The target is a TetR/AcrR family transcriptional regulator from Paracoccus.

Target sequence: MISTAPQSGRPRRTDPDAALETAMKLFWAEGYDGASVARLSQAMGVPKASLYRDHGDKRGLFMAAIDRYARLRVPAVLRVLERPGPPAKVLEGFLLAVIDLGTADPRTPGCLVACVLAEAAGADLGLRQEFRRRLHQMDDAILTCLRRFPPGTLATAPEALAPVVAATARGLMTQARAGEKPIALQSVARTAAMLWCNDPSPSRE

Starting antibody Fv, numbered sequentially along each chain: VH: EVQLQESGPGLVKPSQSLSLTCTVTGYSITGLHDWNWLRQLPGNKLEWMGYIWVTGDAYYNPSLKRRISITRDTSKNQFFLQLNSVTTEDTATYYCARASIGFGFALDYWGQGTSVTVSS VL: DIQMTQTTSSLSASLGDRVTISCRASQDIVKLLNWYQQKPDGTVKLLIYYANQLHSGVPSRFSGSGSGTDYSLTISNLDQDDIATYFCQQSLTDLFTFGGGTKLEIK

In silico complex, binder last:
């Protein structure tokens, strides 16, 4: 495929996928209420009328941004749980991946779901339902991964542990949102992972 | 700021083992990301060989898994490739690279590459 | 295995042109598609990750697009420094696979 023609003027359209990425990052940085439609329109490079036509309203755009985050950023972190290794090291790796997602860009600290959607959910029943759905999906994904480990290698049953792992990940995201340095958060990840795992005694037959 | 550099012999005899070192500066190999070996065979064929990651465990391309070993020395911030029982078909340029989990496992930093010839 | 195909192995264009390099995956890779530039001296750099996100330090005249199985890299205002071979790669699974490369030459 060859396309040949230098663009001599300014571009006349914005890639919708790139515009949605920009909106996602603005909501992530500034929160739902802090990201006005005017600011979103300007940052995305689209007129307000196009934003309303394509997404309905700010809430519709935010829902699309949440979906993008869940499709493109969250799976990479969850994939870490599926990797080979001792449970304690895999769980530490997972929490390190959570910390990296929450601290890699200081302009977008923390989690779009656990921090930004959580705050917005307080005043909007539809966003509260979305928040609950995303939390449930995360807990279920973690549970599926924990069930891969041999019996007795986790400190408690996978069904009891998965909510604890999820809550810890959310707490690390809250600390990242507050500006905590990655090194301090990494100590939490190591300690938590050690507490969650046994080295089963072979003397019990 | 993160830099990777391959080192090792440029010539290896058939049936022997190929051993390469990747020296990493600007980032700890005990951190999150994956530390990969790749090679470029004749005809621009890039092949992923395997990685080692935070657990110290390695994961290998199935096509190589009986011959390959990836290990590390965290005190020197180095990781290593060993490819056993080489043939002339293992003649390639070898790269080490970091896969950034935060960027969807994109290989965001590469070594400069080292040419290895397998011949008598 | 996910096969990555770049059907054009070589591409010639003039300075200042806009060129597009295509890449096809054997299954939906959900935009987990990366682009790399290999210079004639063998050095490799990441250009694009997540199909359309520029890596740090990459000029804005590079752009990526696509979804599902079909992806492309566009280079606008072609410069002499853009003479290289371009590879796509999927990172949906840990078994990374690459396209065969597209060599870009200046007429």
């Amino acid at each position: 495929m060859i396309s040949t023609a230098p663009q001599s003027g300014r571009p006349r359209r914005t890639d919708p996928d790139a515009a949605l990425e920009t909106a996602m990052k603005l909501f992530w940085a500034e929160g739902y209420d802090g990201a006005s439609v005017a600011r979103l329109s300007q940052a995305m490079g689209v007129p307000k009328a196009s934003l309303y036509r394509d997404h309905g309203d700010k809430r519709g755009l935010f829902m699309a941004a949440i979906d993008r985050y869940a499709r493109l950023r969250v799976p990479a972190v969850l994939r870490v749980l599926e990797r080979p290794g001792p449970p304690a090291k895999v769980l530490e790796g997972f929490l390190l991946a959570v910390i990296d997602l929450g601290t890699a860009d200081p302009r977008t600290p923390g989690c779009l779901v656990a921090c930004v959607l959580a705050e917005a959910a307080g005043a909007d029943l539809g966003l509260r339902q979305e928040f609950r759905r995303r939390l449930h999906q995360m807990d279920d994904a973690i549970l599926t991964c924990l069930r891969r480990f041999p019996p007795g290698t986790l400190a408690t049953a996978p069904e009891a542990l998965a909510p604890v792992v999820a809550a810890t990940a959310r707490g690390l995201m809250t600390q990242a949102r507050a500006g905590e340095k990655p090194i301090a958060l990494q100590s939490v990840a190591r300690t938590a992972a050690m507490l969650w795992c046994n080295d089963p005694s072979p003397s019990r037959e | 700021e993160v830099q990777l550099q391959e080192s090792g012999p440029g010539l290896v005899k058939p049936s022997q083992s190929l051993s390469l070192t990747c020296t990493v500066t600007g980032y700890s190999i005990t951190g999150l990301h994956d530390w990969n070996w790749l090679r470029q065979l004749p005809g621009n064929k890039l092949e992923w060989m395997g990685y080692i990651w935070v657990t110290g465990d390695a994961y290998y391309n199935p096509s190589l898994k009986r011959r390959i070993s990836i290990t590390r020395d965290t005190s020197k911030n180095q990781f290593f490739l060993q490819l056993n029982s080489v043939t002339t078909e293992d003649t390639a340029t070898y790269y080490c690279a970091r896969a950034s989990i935060g960027f969807g496992f994109a290989l965001d930093y590469w070594g400069q590459g080292t040419s290895v010839t397998v011949s008598s | 295995d996910i096969q990555m195909t770049q059907t054009t192995s070589s591409l010639s264009a003039s300075l200042g042109d806009r060129v597009t390099i295509s890449c096809r995956a054997s299954q939906d890779i959900v935009k987990l598609l990366n682009w790399y530039q290999q210079k004639p001296d063998g050095t490799v750099k990441l250009l694009i990750y997540y199909a359309n996100q520029l890596h740090s330090g990459v000029p804005s005249r590079f752009s990526g697009s696509g979804s599902g199985t079909d992806y492309s890299l566009t280079i606008s205002n072609l410069d002499q420094d853009d003479i290289a071979t371009y590879f796509c790669q999927q990172s949906l699974t840990d078994l990374f696979t690459f396209g065969g490369g597209t060599k870009l030459e200046i007429k």

Every structure and outcome here reflects a computed view of the interface, with nothing measured in a lab.

Does heavy-chain F105L + light-chain T93V make the modelled binder stickier to the target?

Prediction: No, far less sticky. In CDR-H3, F105 rests against target A76 and R79, which leucine only grazes. Light-chain 93 loses its faint touch on R79, and light-chain S91 its backbone hydrogen bond to that arginine. Heavy-chain I101 shifts from target V80 to A97. The broad aromatic ring may matter here, though neither substitution is tried alone. The starting design remains the baseline.

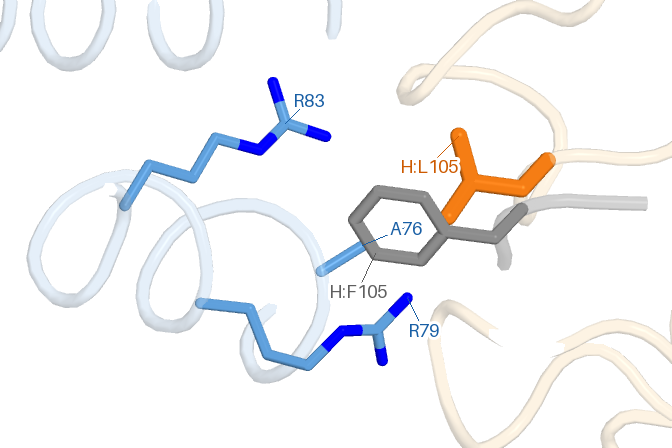
Heavy-chain F105L near target A76, R79 and R83, with the old side chain gray, the new one orange and target residues blue. Here and below, any dashes link polar atoms that lie close in one sampled model; the text follows the consensus of the predictions, so the two can differ.

Is heavy-chain L32S + light-chain Y50L predicted to strengthen or weaken binding?

Prediction: Strengthen it. In CDR-H1, L32 lies against target L96, A97 and D100; serine instead hydrogen-bonds to the L96 backbone. Neighboring heavy-chain H33 gains a hydrogen bond to D100, suggesting that a small polar residue lets the loop settle near this acid. In CDR-L2, leucine keeps tyrosine's contact with target R73 but gives up its packing and backbone hydrogen bond at L72. The credit cannot be divided, and both substitutions enter the baseline.

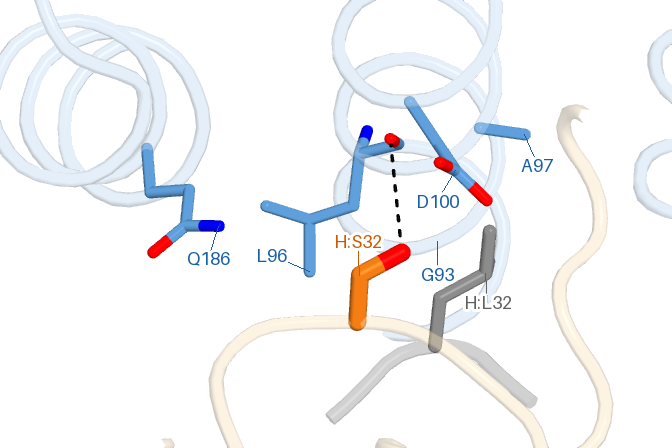
Heavy-chain L32S near target G93, L96, A97, D100 and Q186.

Is light-chain K31Q likely to gain or lose affinity?

Prediction: Likely to gain. This CDR-L1 lysine forms a salt bridge with target D17, while glutamine makes a hydrogen bond there and keeps the contact with L72. Target R68 is nearby, so a neutral amide may satisfy the acid without repelling the arginine. K31Q is carried forward.

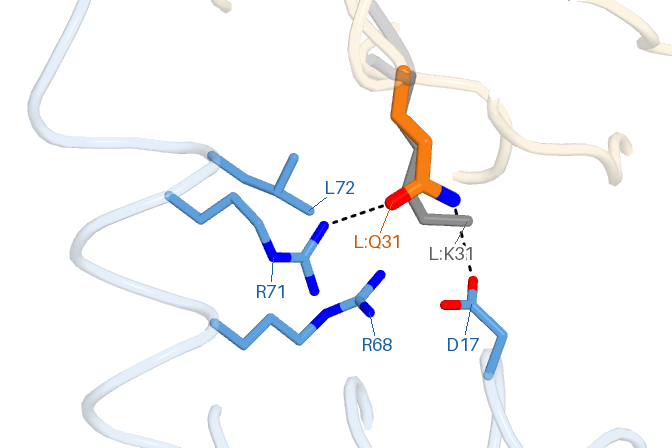
Light-chain K31Q near target D17, R68, R71 and L72.

True or false: would light-chain L92R boost predicted affinity?

Prediction: False; it stays about level. This CDR-L3 position hydrogen-bonds to target R79 through its backbone, which arginine does just as leucine does. The new side chain finds no partner, and the baseline stands.

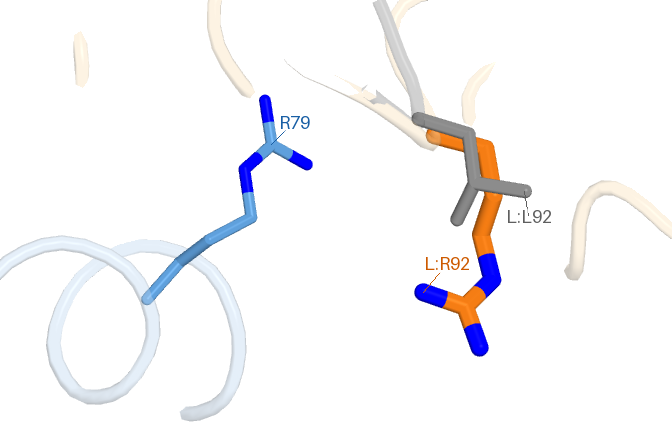
Light-chain L92R beside target R79.

Would heavy-chain Y51P + light-chain D94N outcompete the baseline in the model?

Prediction: Plausibly not; they look evenly matched. Proline in CDR-H2 loses tyrosine's hydrogen bond and packing with target R83. Asparagine in CDR-L3 replaces salt bridges to R79 and R83 with a hydrogen bond to R79. New contacts may compensate: heavy-chain S32 reaches target D100 and Q186, and heavy-chain W53 moves from V80 to P84. Neither substitution is kept.

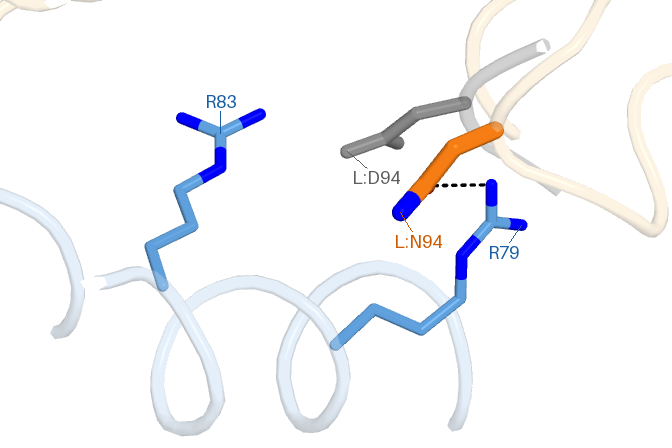
Light-chain D94N near target R79 and R83.

Is predicted binding lower or higher after heavy-chain S32T + T55R?

Prediction: Neither; essentially the same. Threonine trades serine's hydrogen bond to the target L96 backbone for packing against L96, I99, D100 and Q186. In CDR-H2, arginine keeps contact with target K89, adds a salt bridge to E92 and reaches the backbone of S201 and R204. These extra contacts bring no net gain, perhaps because ordering a long side chain and the target's tail has a cost. The baseline is unchanged.

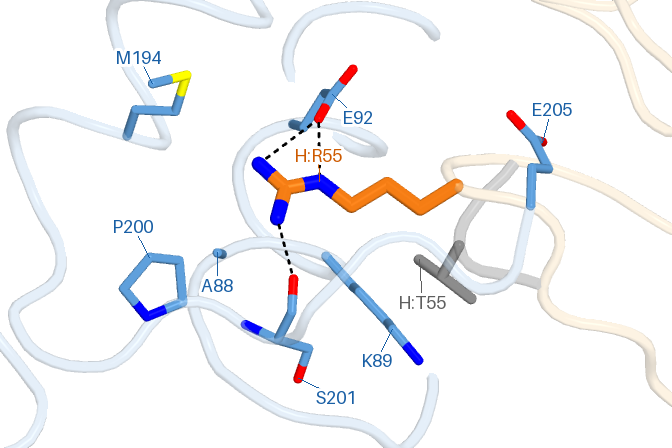
Heavy-chain T55R near target A88, K89, E92, M194, P200, S201 and E205.

Does light-chain L50V make the binder stickier in the model?

Prediction: No, less sticky. Leucine lies against target R73, whereas the shorter valine contacts L72 instead. Tyrosine also reaches R73, so enough length to meet that arginine seems useful. A new hydrogen bond from heavy-chain S100 to target D100 does not make up the difference, and leucine stays.

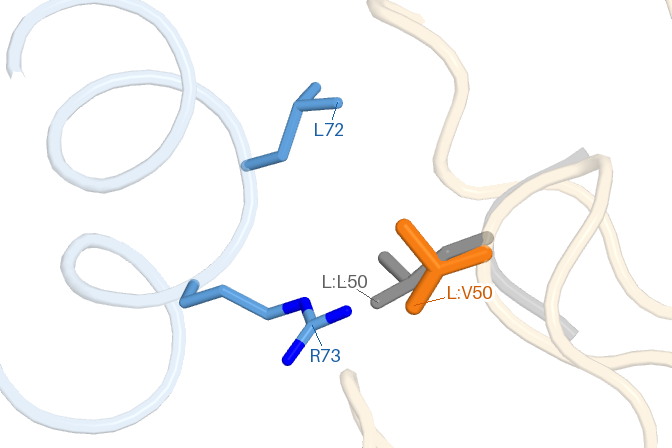
Light-chain L50V near target L72 and R73.

Is heavy-chain Y51L + light-chain S91Y predicted to strengthen or weaken binding?

Prediction: Weaken it greatly. Leucine loses the hydrogen bond to target R83 and hardly meets that residue. The new CDR-L3 tyrosine keeps serine's backbone bond to R79 but adds nothing. Contacts also vanish between heavy-chain H33 and target D100, light-chain Q31 and L72, and light-chain Q53 and E21. Since Y51 is dispensable in the earlier proline variant, bulk at light-chain 91 may be disturbing the loops, although this pair cannot prove it. Both are dropped.

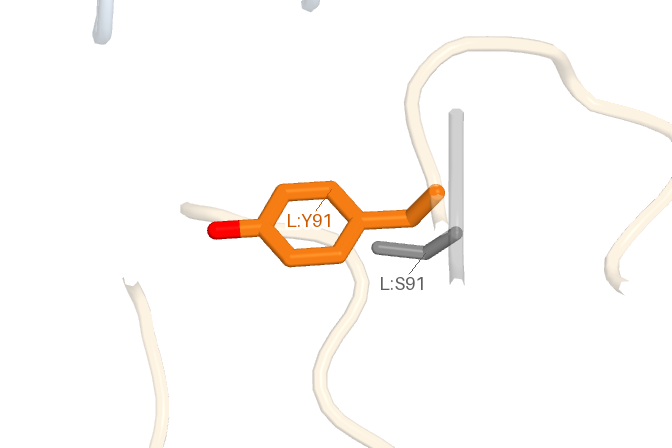
Light-chain S91Y, with no target residue close enough to be drawn.

Is heavy-chain S100N + light-chain L92K likely to gain or lose affinity?

Prediction: Likely to gain. In CDR-H3, serine brushes target D100, while asparagine has no lasting target contact. Lysine preserves the backbone bond to R79. Elsewhere, heavy-chain I101 and G102 lose backbone bonds to target D100, but I101 now leans against it and heavy-chain S32 hydrogen-bonds to it. Light-chain Q31 gains a hydrogen bond to target R68. The substituted residues' own contacts do not explain the gain, which may come from loop rearrangement. Both join the baseline.

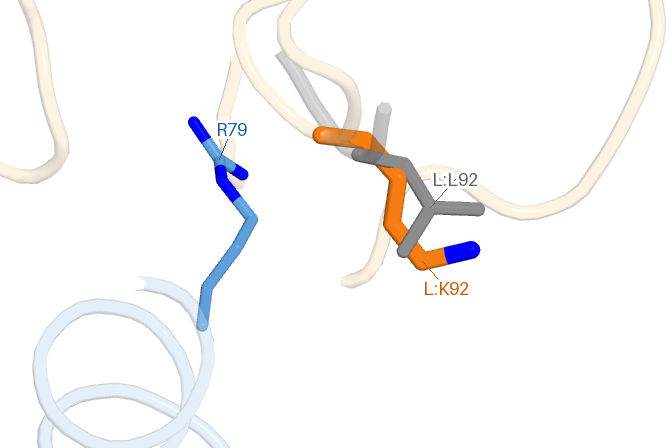
Light-chain L92K beside target R79.

True or false: would heavy-chain G102A + light-chain K92R raise predicted affinity?

Prediction: False; it stays about level. In CDR-H3, glycine skims target D100, L101 and A104, and alanine sits more firmly against D100. However, heavy-chain I101 leaves D100 for A76, and heavy-chain F103 loses A104. Arginine keeps the backbone bond to target R79 but brings like charges close together. Gains and losses may cancel, and the baseline holds.

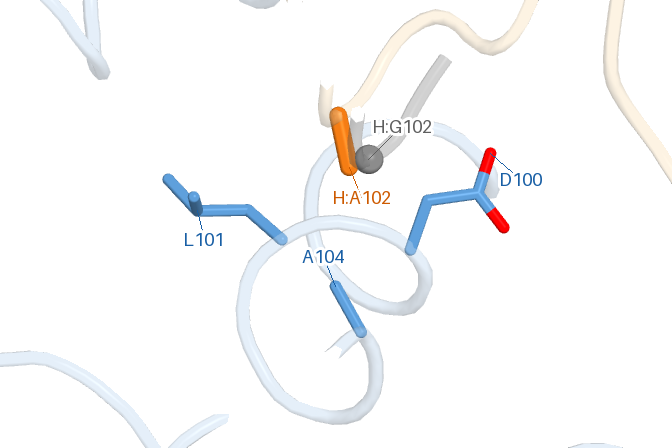
Heavy-chain G102A near target D100, L101 and A104.

Would heavy-chain Y59L + light-chain K92Y be expected to outcompete the baseline?

Prediction: Plausibly not; they look evenly matched. Leucine in CDR-H2 gives up tyrosine's contact with target P84, which may therefore be peripheral. At light-chain 92, tyrosine makes the same backbone bond to R79, suggesting that a positive charge is unnecessary there. Neither is adopted.

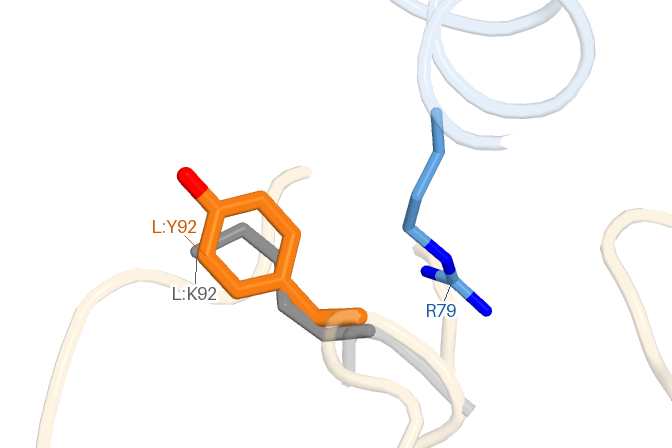
Light-chain K92Y beside target R79.

Is modelled binding lower or higher after light-chain D94R?

Prediction: Lower. Aspartate forms salt bridges with target R79 and R83, while arginine only brushes R79 and P84. Neutral asparagine is tolerated in the earlier pair, so putting positive charge beside these arginines probably matters beyond the lost bridges. D94 stays.

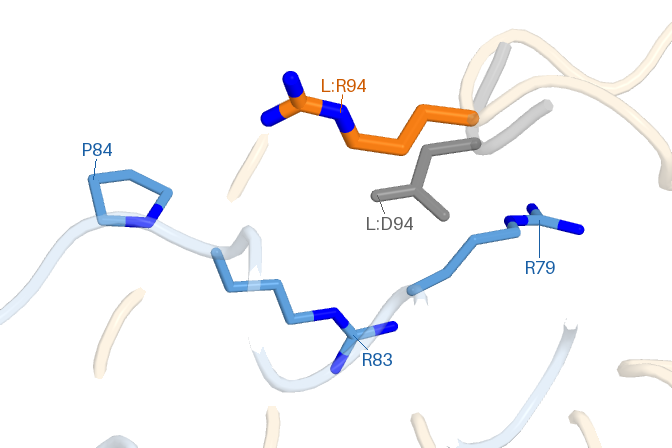
Light-chain D94R near target R79, R83 and P84.

Does light-chain K92P make the modelled binder stickier?

Prediction: No, less sticky. The backbone bond to target R79 survives, so this position's own contact does not explain the decline. Light-chain Q31 loses its hydrogen bond to target R68, while contacts appear with D17, E21 and R190. Proline, unlike the other residues tried here, locks the backbone and may distort CDR-L3. Lysine is retained.

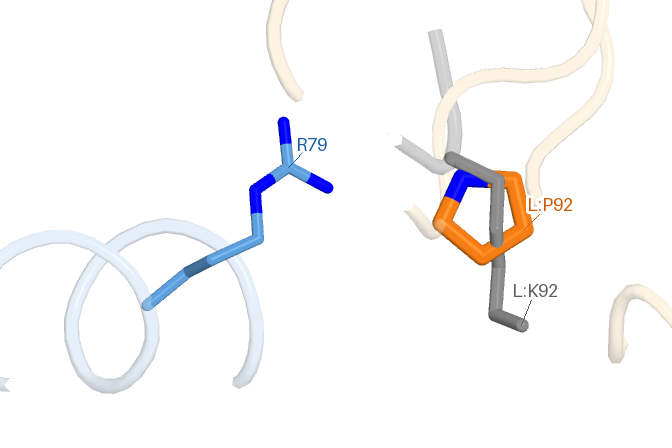
Light-chain K92P beside target R79.

Is heavy-chain F103V predicted to strengthen or weaken binding?

Prediction: Neither; binding stays about the same. This CDR-H3 phenylalanine rests against target A104, which valine scarcely reaches. That contact appears to contribute little, and the baseline keeps F103.

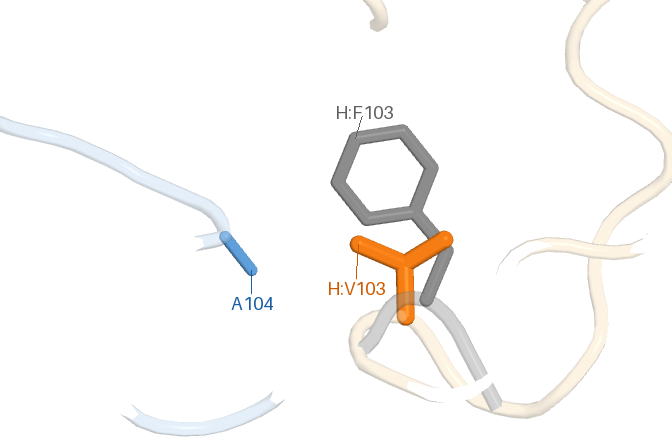
Heavy-chain F103V beside target A104.

The best design overall carries heavy-chain L32S + S100N and light-chain K31Q + Y50L + L92K. It is predicted to bind far better than the start, with a confidently modelled interface.

Final sequence: VH: EVQLQESGPGLVKPSQSLSLTCTVTGYSITGSHDWNWLRQLPGNKLEWMGYIWVTGDAYYNPSLKRRISITRDTSKNQFFLQLNSVTTEDTATYYCARANIGFGFALDYWGQGTSVTVSS VL: DIQMTQTTSSLSASLGDRVTISCRASQDIVQLLNWYQQKPDGTVKLLIYLANQLHSGVPSRFSGSGSGTDYSLTISNLDQDDIATYFCQQSKTDLFTFGGGTKLEIK

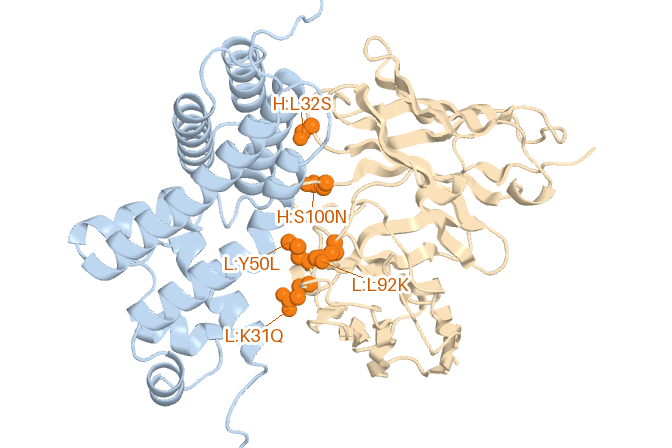
The final complex, with the target pale blue, the binder pale orange and side chains that differ from the start as orange spheres.

What does this target want from a binder?

The predictions favor acidic or polar partners for target R79 and R83, supplied by heavy-chain D34 and Y51, light-chain D94 and the backbone of light-chain 91 and 92. Around target D100, they favor a small polar residue at heavy-chain 32 beside H33. Neutral glutamine at light-chain 31 suits the mixed charges of target D17 and R68.

Along the target's helices, the favored design places heavy-chain F105 against A76 and R79, W53 against V80, V54 against L96 and I101 against A97, with light-chain L50 long enough to reach R73. Heavy-chain 59 and 103 appear more forgiving, as does light-chain 92 apart from proline.

The predictions argue against arginine at light-chain 94, proline at 92 and valine at 50. On the weaker evidence of paired substitutions, they also discourage enlarging light-chain S91 or shrinking heavy-chain F105.